# Side-chain swaps in a minibinder against a MAGE domain-containing protein

The target is a MAGE domain-containing protein from Boreoeutheria.

Target sequence: MTVLGVIFTKGNCATEEQVWEVLNMMGLYPGRKHFIYGDPRKLITRDLVKENYLEYRQVVNSDPPRYEFLWGPRAHAETSKMRVLEFLAKIHDTIPSAFPSYYEEALRDEEERAQARAAAKALIAARANARSRAMASARSRAMASSSSHP

Starting binder: MSKFEKTVSKYSPEEKKIFGPIMEFELEEAIKRLKKLKKNSDKNSPETKKKIKQFKEFIKRLIKVIKALA

Modelled complex:
């Protein structure tokens, strides 16, 4: 939750430095084991990446190389920006619109997700229609072939 | 000023407003795990006493961070 929330607060990605700033506030450091989280560097750069909750990539055109975190495919599948914002708002007994900039981003994300679902449905329907036409054509050929069989 | 107070001071008001609930989430989870530890471990074994102390210290830190973000 925490790293996903930090990434959300920074838009679509957060630099490694921005993530560590927040974790350092909690007492989590990249060279120090924590009794709850174990090795925090391994957790955020390897374990959560391996589980597809995070993506960890080099910042475009960075010299020296710097890295950033994004939501991975599993995070997008299991939650959403609006769900995260609703959860955080509930903690303070308020509503998502109490965070205007984050709420607008969460609404934009919901629209993008709805468009992606509509596109996926259209593709599935197109494939099903093509398959139905192929099957109908094959049946017509089979019936014609069967009736002409000696 | 402490290290984390310097970090917090550079956050925008909207960032402080959203980071507060993030830290409160972590605090609530730590409190739940501490309560569970006290019940499930049954007794005051040395291992359990050490973990309880570690959770109490972590909870104290989270409370300080939440106050700084407020």
């Amino acid at each position: 939750m925490t790293v996903l929330g930090v990434i959300f607060t920074k838009g679509n990605c957060a630099t490694e430095e921005q993530v560590w700033e927040v974790l350092n506030m909690m007492g989590l450091y990249p060279g120090r084991k924590h009794f709850i989280y174990g090795d925090p560097r391994k957790l955020i750069t390897r374990d959560l990446v391996k589980e597809n909750y995070l993506e960890y990539r080099q910042v475009v055109n960075s010299d020296p190389p710097r890295y950033e975190f994004l939501w991975g495919p599993r995070a997008h599948a299991e939650t959403s920006k609006m769900r995260v914002l609703e959860f955080l708002a509930k903690i303070h007994d308020t509503i998502p619109s109490a965070f205007p900039s984050y709420y607008e981003e969460a609404l934009r994300d919901e629209e993008e997700r709805a468009q992606a679902r509509a596109a996926a449905k259209a593709l599935i329907a197109a494939r099903a229609n093509a398959r139905s036409r192929a099957m109908a054509s094959a049946r017509s050929r089979a019936m014609a072939s069967s009736s002409s069989h000696p | 000023m402490s290290k984390f107070e310097k970090t917090v001071s550079k956050y925008s008001p909207e960032e402080k407003k959203i980071f507060g609930p993030i830290m409160e989430f972590e605090l609530e989870e730590a409190i739940k795990r501490l309560k569970k530890l006290k019940k499930n471990s049954d007794k005051n074994s040395p291992e359990t006493k050490k973990k309880i102390k570690q959770f109490k210290e972590f909870i104290k830190r989270l409370i300080k961070v939440i106050k700084a973000l407020a």

All structures and outcomes here are computational predictions, and none has been tested experimentally.

## 1. E15S and F55L

With E15S in the binder's second helix and F55L in its third, computed binding goes down. Binder Glu15 forms a salt bridge with target Lys10, which the short, neutral serine loses. Binder Phe55 rests against target Phe35 and Ile36, whereas leucine reaches only Phe35. Either loss could matter, and the starting design remains the template.

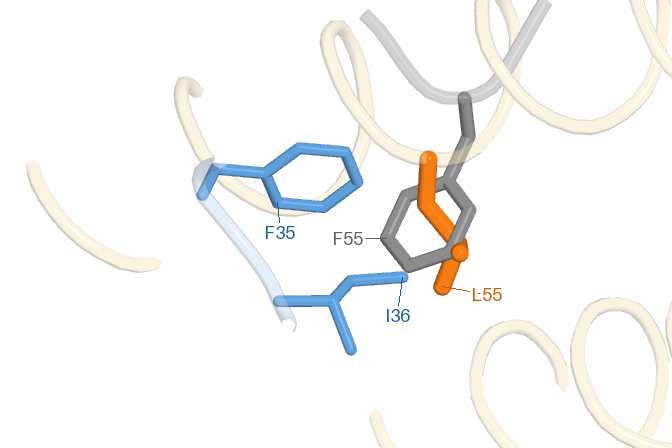
Binder swap F55L beside target Phe35 and Ile36, with the old side chain in gray, the new one in orange and target residues in blue. In every panel, a dashed line is a polar contact in that particular model; some don't hold up in repeat predictions, and the text doesn't count them.

## 2. P21A and I22L

The modelled interface improves greatly with P21A and I22L, both in the second helix. Binder Ala21 keeps proline's contacts with target Leu88 and Ile91, though not His92. Binder Leu22 retains target Thr2, Gly5 and Leu88 and adds Met1. Alanine restores a backbone amide hydrogen, and leucine suits a helix better than isoleucine, so a more regular helix may explain the gain. This variant becomes the template.

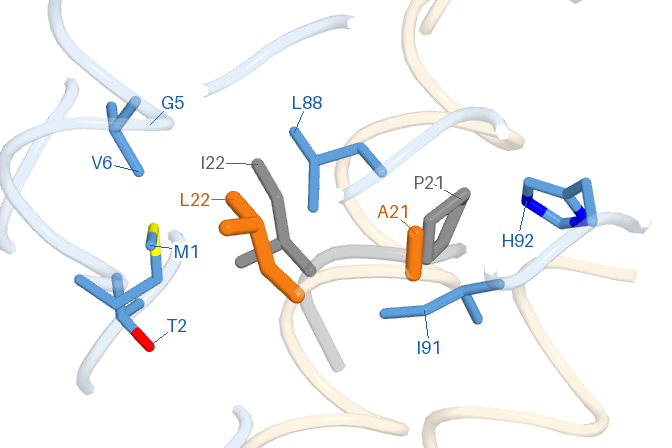
Binder swaps P21A and I22L with target Met1, Thr2, Gly5, Leu88, Ile91 and His92.

## 3. E15R, E26R, K51L and R61S

Combining E15R, E26R, K51L and R61S makes the binder less likely to bind, by the model. Binder Arg15 puts a positive charge near target Lys10, replacing attraction with repulsion, and binder Arg26 loses glutamate's hydrogen bond to target Tyr37. In the third helix, Ser61 gives up arginine's hydrogen bonds to target Tyr29 and the backbone of Asn24 and Met25. These losses probably outweigh binder Leu51's new packing against target Phe35.

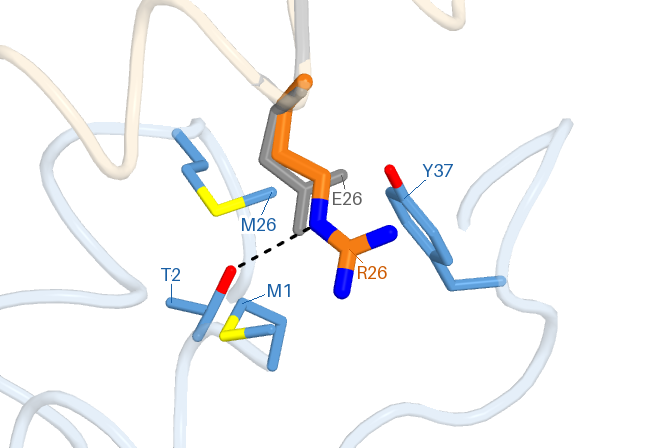
Binder swap E26R with target Thr2, Met26 and Tyr37.

## 4. K17Y and F55M

Computed binding falls with K17Y and F55M. Binder Tyr17, in the second helix, keeps lysine's contacts with target His92 and Phe99 and extends to Thr94, but neighbouring Ile18 loses target Phe99. Binder Met55 still meets target Phe35 and Ile36. The ring may disturb local packing, although the contacts offer no clear explanation. The template stands.

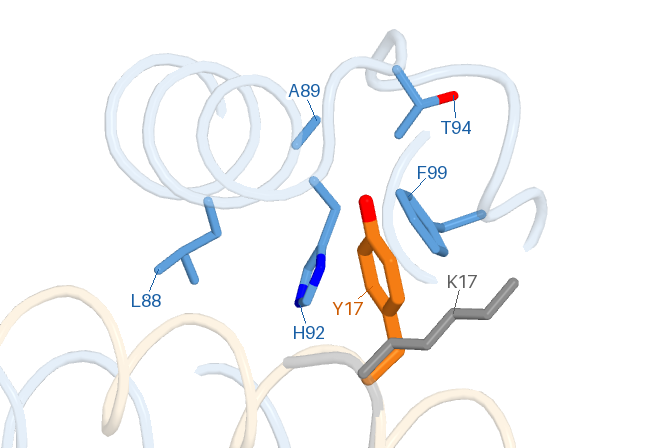
Binder swap K17Y near target His92, Thr94 and Phe99.

## 5. K10L, K17P, F19Y and F55Y

The variant carrying K10L, K17P, F19Y and F55Y sees its modelled interface deteriorate. Leucine at binder loop position 10 abolishes the salt bridge to target Glu21. Binder Pro17 and Tyr55 preserve their predecessors' contacts, and binder Tyr19 adds a hydrogen bond to target Thr9. The missing charge pair and a proline within a helix are both plausible costs. None of these swaps is kept.

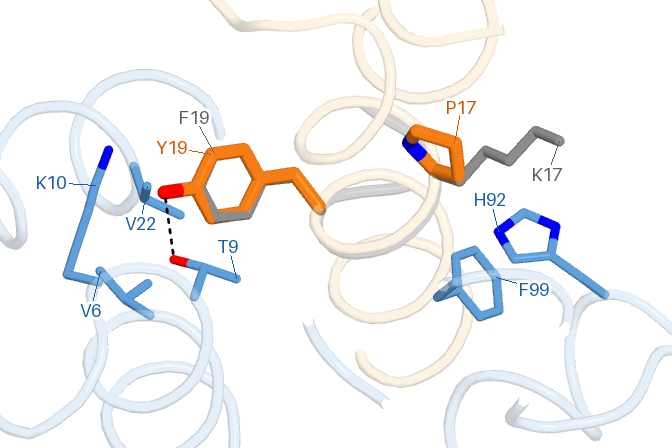
Binder swaps F19Y and K17P with target Val6, Thr9, Val22, His92 and Phe99.

## 6. K17L and I18A

K17L with I18A raises computed binding. Binder Leu17 offers target His92 and Phe99 an uncharged surface and keeps the backbone hydrogen bond to His92. Binder Ala18 only grazes target Thr9, Leu88, Phe99 and Tyr102, against which isoleucine packs. Meanwhile, binder Glu14 gains a hydrogen bond to the backbone of target Tyr102, suggesting that less bulk lets the helix settle more favorably. Both swaps enter the template.

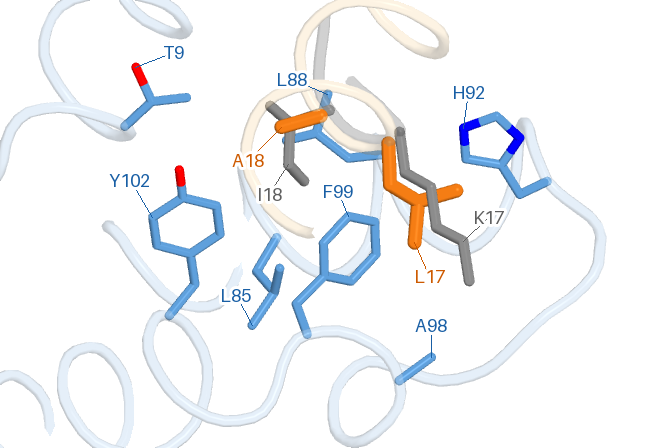
Binder swaps K17L and I18A among target Thr9, Leu88, His92, Phe99 and Tyr102.

## 7. L17F and Q54F

The modelled interface deteriorates sharply under L17F and Q54F. Binder Phe17 reaches further than leucine, adding target Leu88 and Ala89, and binder Phe54 meets target Phe35 as glutamine does. However, binder Glu14 loses its bond to the target Tyr102 backbone, and binder Phe58 loses target Phe35. The new rings may be displacing useful neighbours, and the template is unchanged.

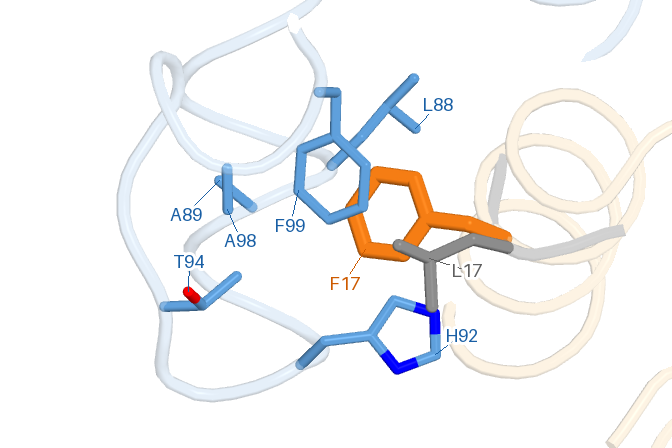
Binder swap L17F with target Leu88, Ala89, His92 and Phe99.

## 8. F55V and F58G

With F55V and F58G, the binder is much less likely to bind, by the model. Binder Phe58 covers target Met26, His34, Phe35 and Ile36, whereas glycine makes no lasting contact. Binder Val55 also lets go of target Ile36. The pair probably leaves this hydrophobic patch poorly covered, and glycine may loosen the third helix too. Neither swap is retained.

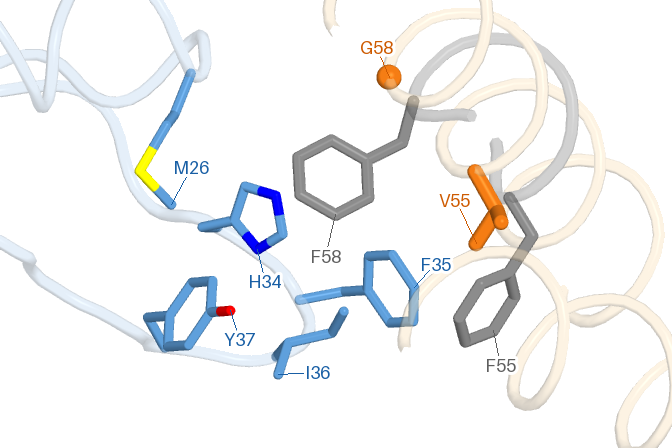
Binder swaps F55V and F58G opposite target Met26, His34, Phe35 and Ile36.

## 9. Y11E, F19L, Q54K and R61L

Computed binding drops steeply with Y11E, F19L, Q54K and R61L. In the binder's loop, Glu11 pairs with target Lys10 but brings a like charge near target Glu21, tyrosine's hydrogen-bond partner. Binder Leu19 trades target Val6 and Thr9 for Met25, and binder Lys54 still touches target Phe35. Binder Leu61 packs against target Met26 but forms none of arginine's hydrogen bonds. The lost polar interactions are the likeliest cause, and the variant is discarded.

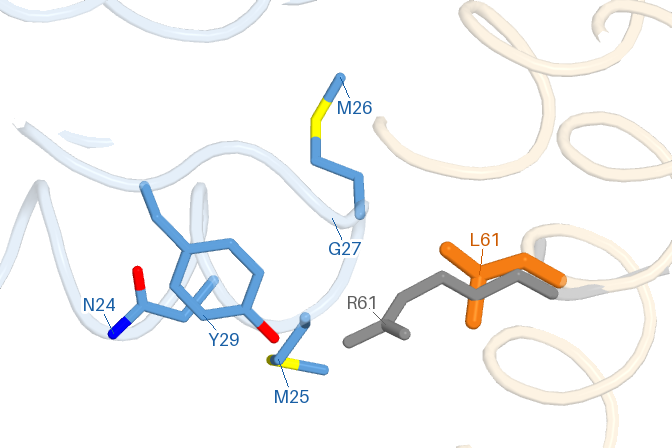
Binder swap R61L with target Asn24, Met25, Met26, Gly27 and Tyr29.

## 10. L17M and I63Q

L17M and I63Q leave computed binding essentially unchanged. Binder Met17 reproduces leucine's contacts with target His92 and Phe99, as expected of a similarly sized nonpolar side chain. Binder position 63, in the third helix, has no persistent target contact with either residue. The template stays as it is.

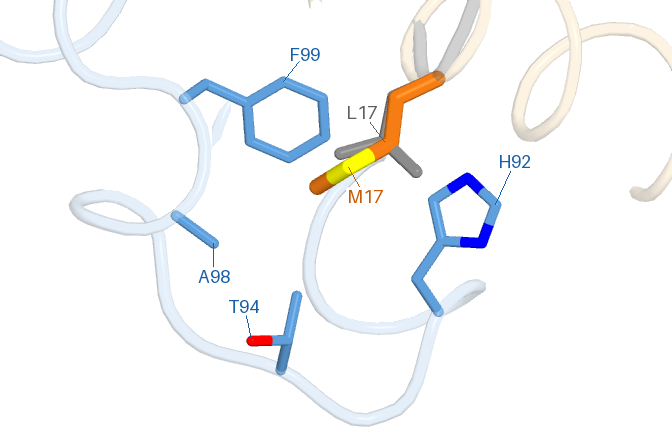
Binder swap L17M beside target His92 and Phe99.

## 11. E14L and G20T

After E14L and G20T, both in the second helix, the modelled interface deteriorates. Binder Glu14 hydrogen-bonds to the side chain of target Ser101 and the backbone of Ser101 and Tyr102. Leucine packs against target Phe99 and Tyr102 but cannot replace those bonds, a likely cost. Binder Thr20 gains contact with target His92, while binder Leu17 and Ala21 lose their packing there. The swaps are dropped.

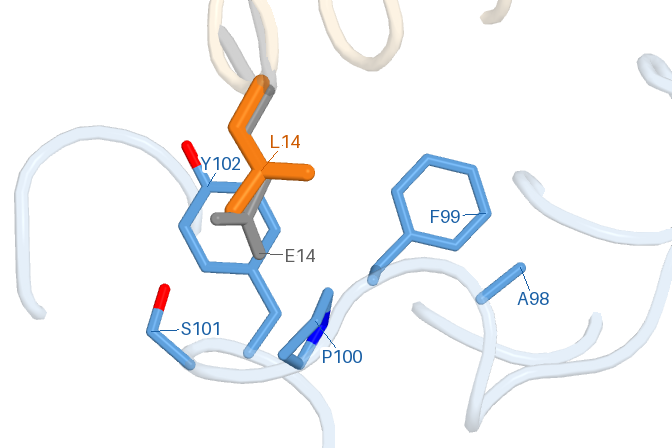
Binder swap E14L with target Phe99, Ser101 and Tyr102.

## 12. F19L, E24I, K51R and F55Y

F19L, E24I, K51R and F55Y together make the binder more likely to bind, by the model. Binder Leu19 holds target Thr9 and Val22 while releasing Val6, and binder Ile24 gives target Ile91 a nonpolar partner in place of a charged one. Binder Arg51 packs against target Phe35, which lysine only brushes, and binder Tyr55 keeps target Phe35 and Ile36. Binder Ala18 also settles against target Phe99 and Tyr102.

F19L and F55Y each appear in an earlier, poorer variant, so the gain may depend on this combination or on the other swaps. All four pass into the template.

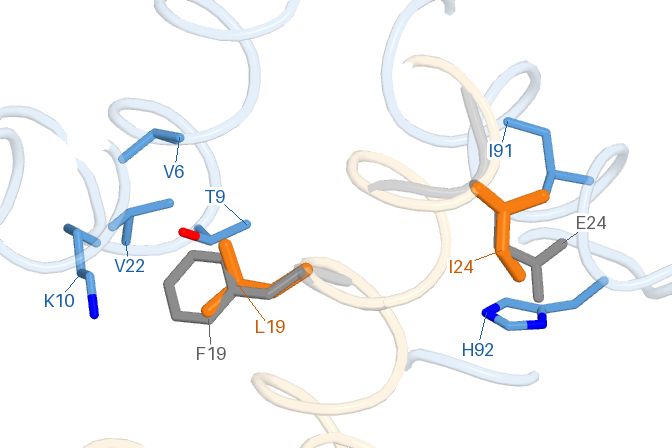
Binder swaps F19L and E24I with target Val6, Thr9, Val22 and Ile91.

## 13. Y11M, E15M, L19Y and E26L

Y11M, E15M, L19Y and E26L lower computed binding substantially, and the binder shifts on the target. Binder Met11 loses the hydrogen bond to target Glu21, binder Met15 the salt bridge to target Lys10, and binder Leu26 the side-chain bonds to target Thr2 and Tyr37. Binder Tyr19 exchanges target Thr9 for Met25. Leu26 finds new packing and a backbone bond to target Tyr37, but these apparently cannot replace the polar anchors. The template is retained.

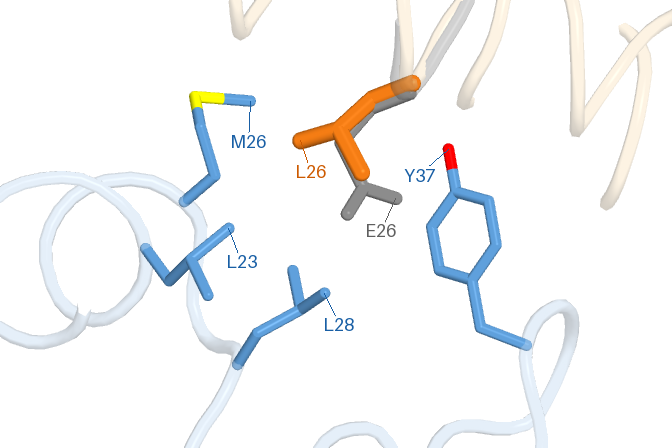
Binder swap E26L near target Met26, Leu28 and Tyr37, with the old binder laid onto the new pose.

## 14. E14N, F25M, E26M and L62Y

The modelled interface deteriorates markedly with E14N, F25M, E26M and L62Y, and the binder adopts a different pose. Binder Asn14 lies by target Gly11, Lys81 and Glu105 rather than Ser101 and Tyr102. Binder position 25 leaves target Met1 and Phe87 for Tyr53, binder Met26 loses target Thr2, and binder Tyr62 leans on target Met26. These contacts reflect the whole binder's movement and say little about individual swaps. None is carried forward.

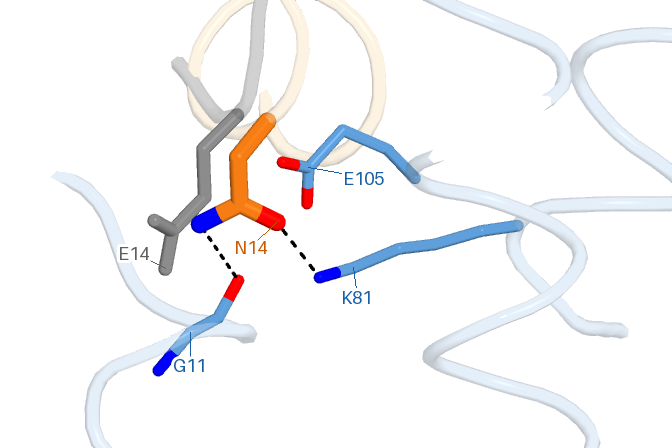
Binder swap E14N with target Gly11, Lys81 and Glu105, the old binder being laid onto the new pose.

## 15. E14I and E15W

Computed binding goes down heavily with E14I and E15W. Binder Ile14 touches target Phe99 and Tyr102 without glutamate's hydrogen bonds. Binder Trp15 spreads over target Val6, Thr9, Lys10 and Val22 but forfeits the salt bridge, and the bridge from binder Lys10 to target Glu21 also disappears. Extra nonpolar contact seems a poor substitute here, and the template keeps both glutamates.

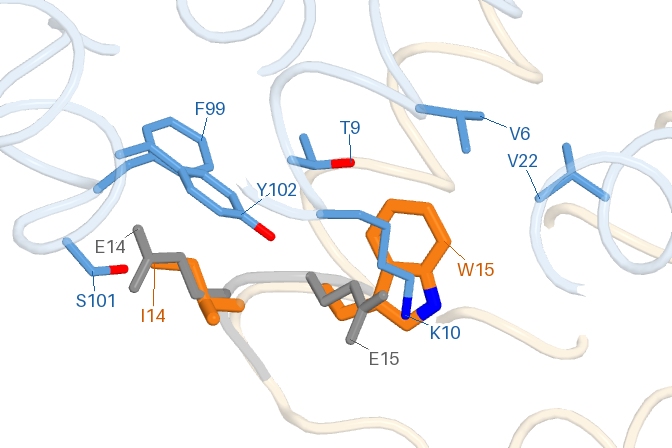
Binder swaps E14I and E15W with target Val6, Thr9, Lys10, Val22, Phe99 and Tyr102.

## 16. E14M and R61W

By the model, E14M with R61W leaves the binder far less likely to bind. Binder Met14 packs against target Phe99, Ser101 and Tyr102 but lacks the hydrogen bonds. Binder Trp61 still bonds to the backbone of target Met25, yet loses Asn24 and Tyr29. Both ends of the interface give up polar contacts, which probably explains the decline. The template holds.

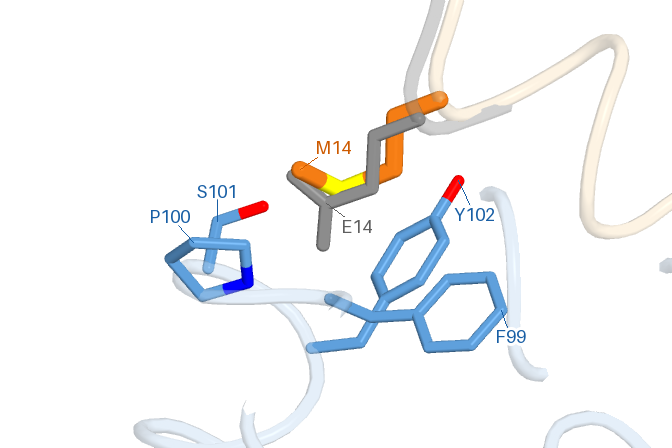
Binder swap E14M beside target Phe99, Ser101 and Tyr102.

## 17. F4S and R61W

Pairing F4S with R61W brings a large fall in computed binding. In the binder's first helix, Phe4 packs against target Met25, which serine scarcely reaches. Binder Trp61 again misses target Asn24 and Tyr29. Its presence in two much poorer variants suggests that a rigid ring cannot replace arginine's flexible hydrogen-bond donors, though neither variant isolates it. Both swaps are set aside.

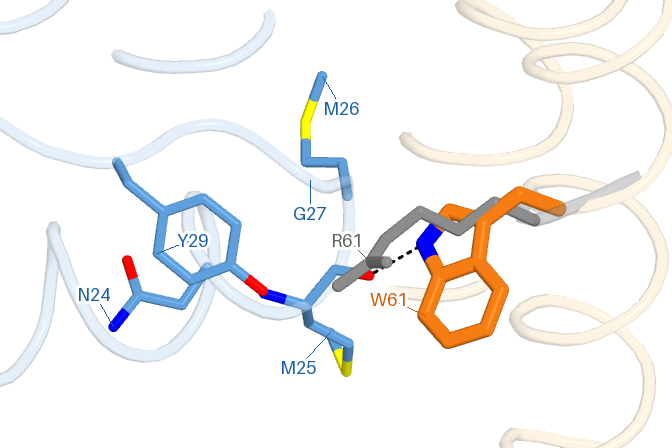
Binder swap R61W with target Asn24, Met25, Met26, Gly27 and Tyr29.

## The final design and what the target favors

Variant 12 is the best overall, carrying K17L, I18A, F19L, P21A, I22L, E24I, K51R and F55Y. Its computed binding is far above that of the starting design, and its interface is predicted with confidence.

Final binder: MSKFEKTVSKYSPEEKLALGALMIFELEEAIKRLKKLKKNSDKNSPETKKRIKQYKEFIKRLIKVIKALA

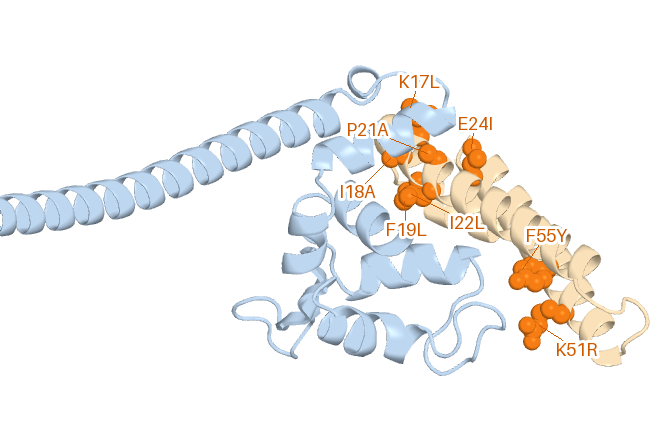
The final complex, with the target in pale blue, the binder in pale orange and side chains that differ from the start as orange spheres.

Because swaps were made in groups, preferences at single positions are inferences. Along the binder's second helix, the predictions favor modest nonpolar side chains: leucine or methionine at 17, alanine at 18 and 21, leucine at 19 and 22, and isoleucine at 24. These face the target surface around Thr9, Leu88, Ile91 and Phe99. Aromatic rings appear better placed at binder positions 55 and 58, over target Phe35 and Ile36, at 25, against target Met1 and Phe87, and at 4, against target Met25.

The predictions also favor keeping the surrounding polar anchors. Binder Glu14 engages target Ser101 and Tyr102, binder Glu15 pairs with target Lys10, and binder Glu26 bonds to target Thr2 and Tyr37. Binder Lys10 and Tyr11 hold target Glu21, while binder Arg61 reaches target Asn24, Met25 and Tyr29. Every variant that replaces one of these fares worse in the model. The changes to avoid are trading these anchors for hydrophobic bulk, placing like charges beside target Lys10 or Glu21, putting a ring at binder position 17, and stripping the aromatic cover from the target's Phe35 patch.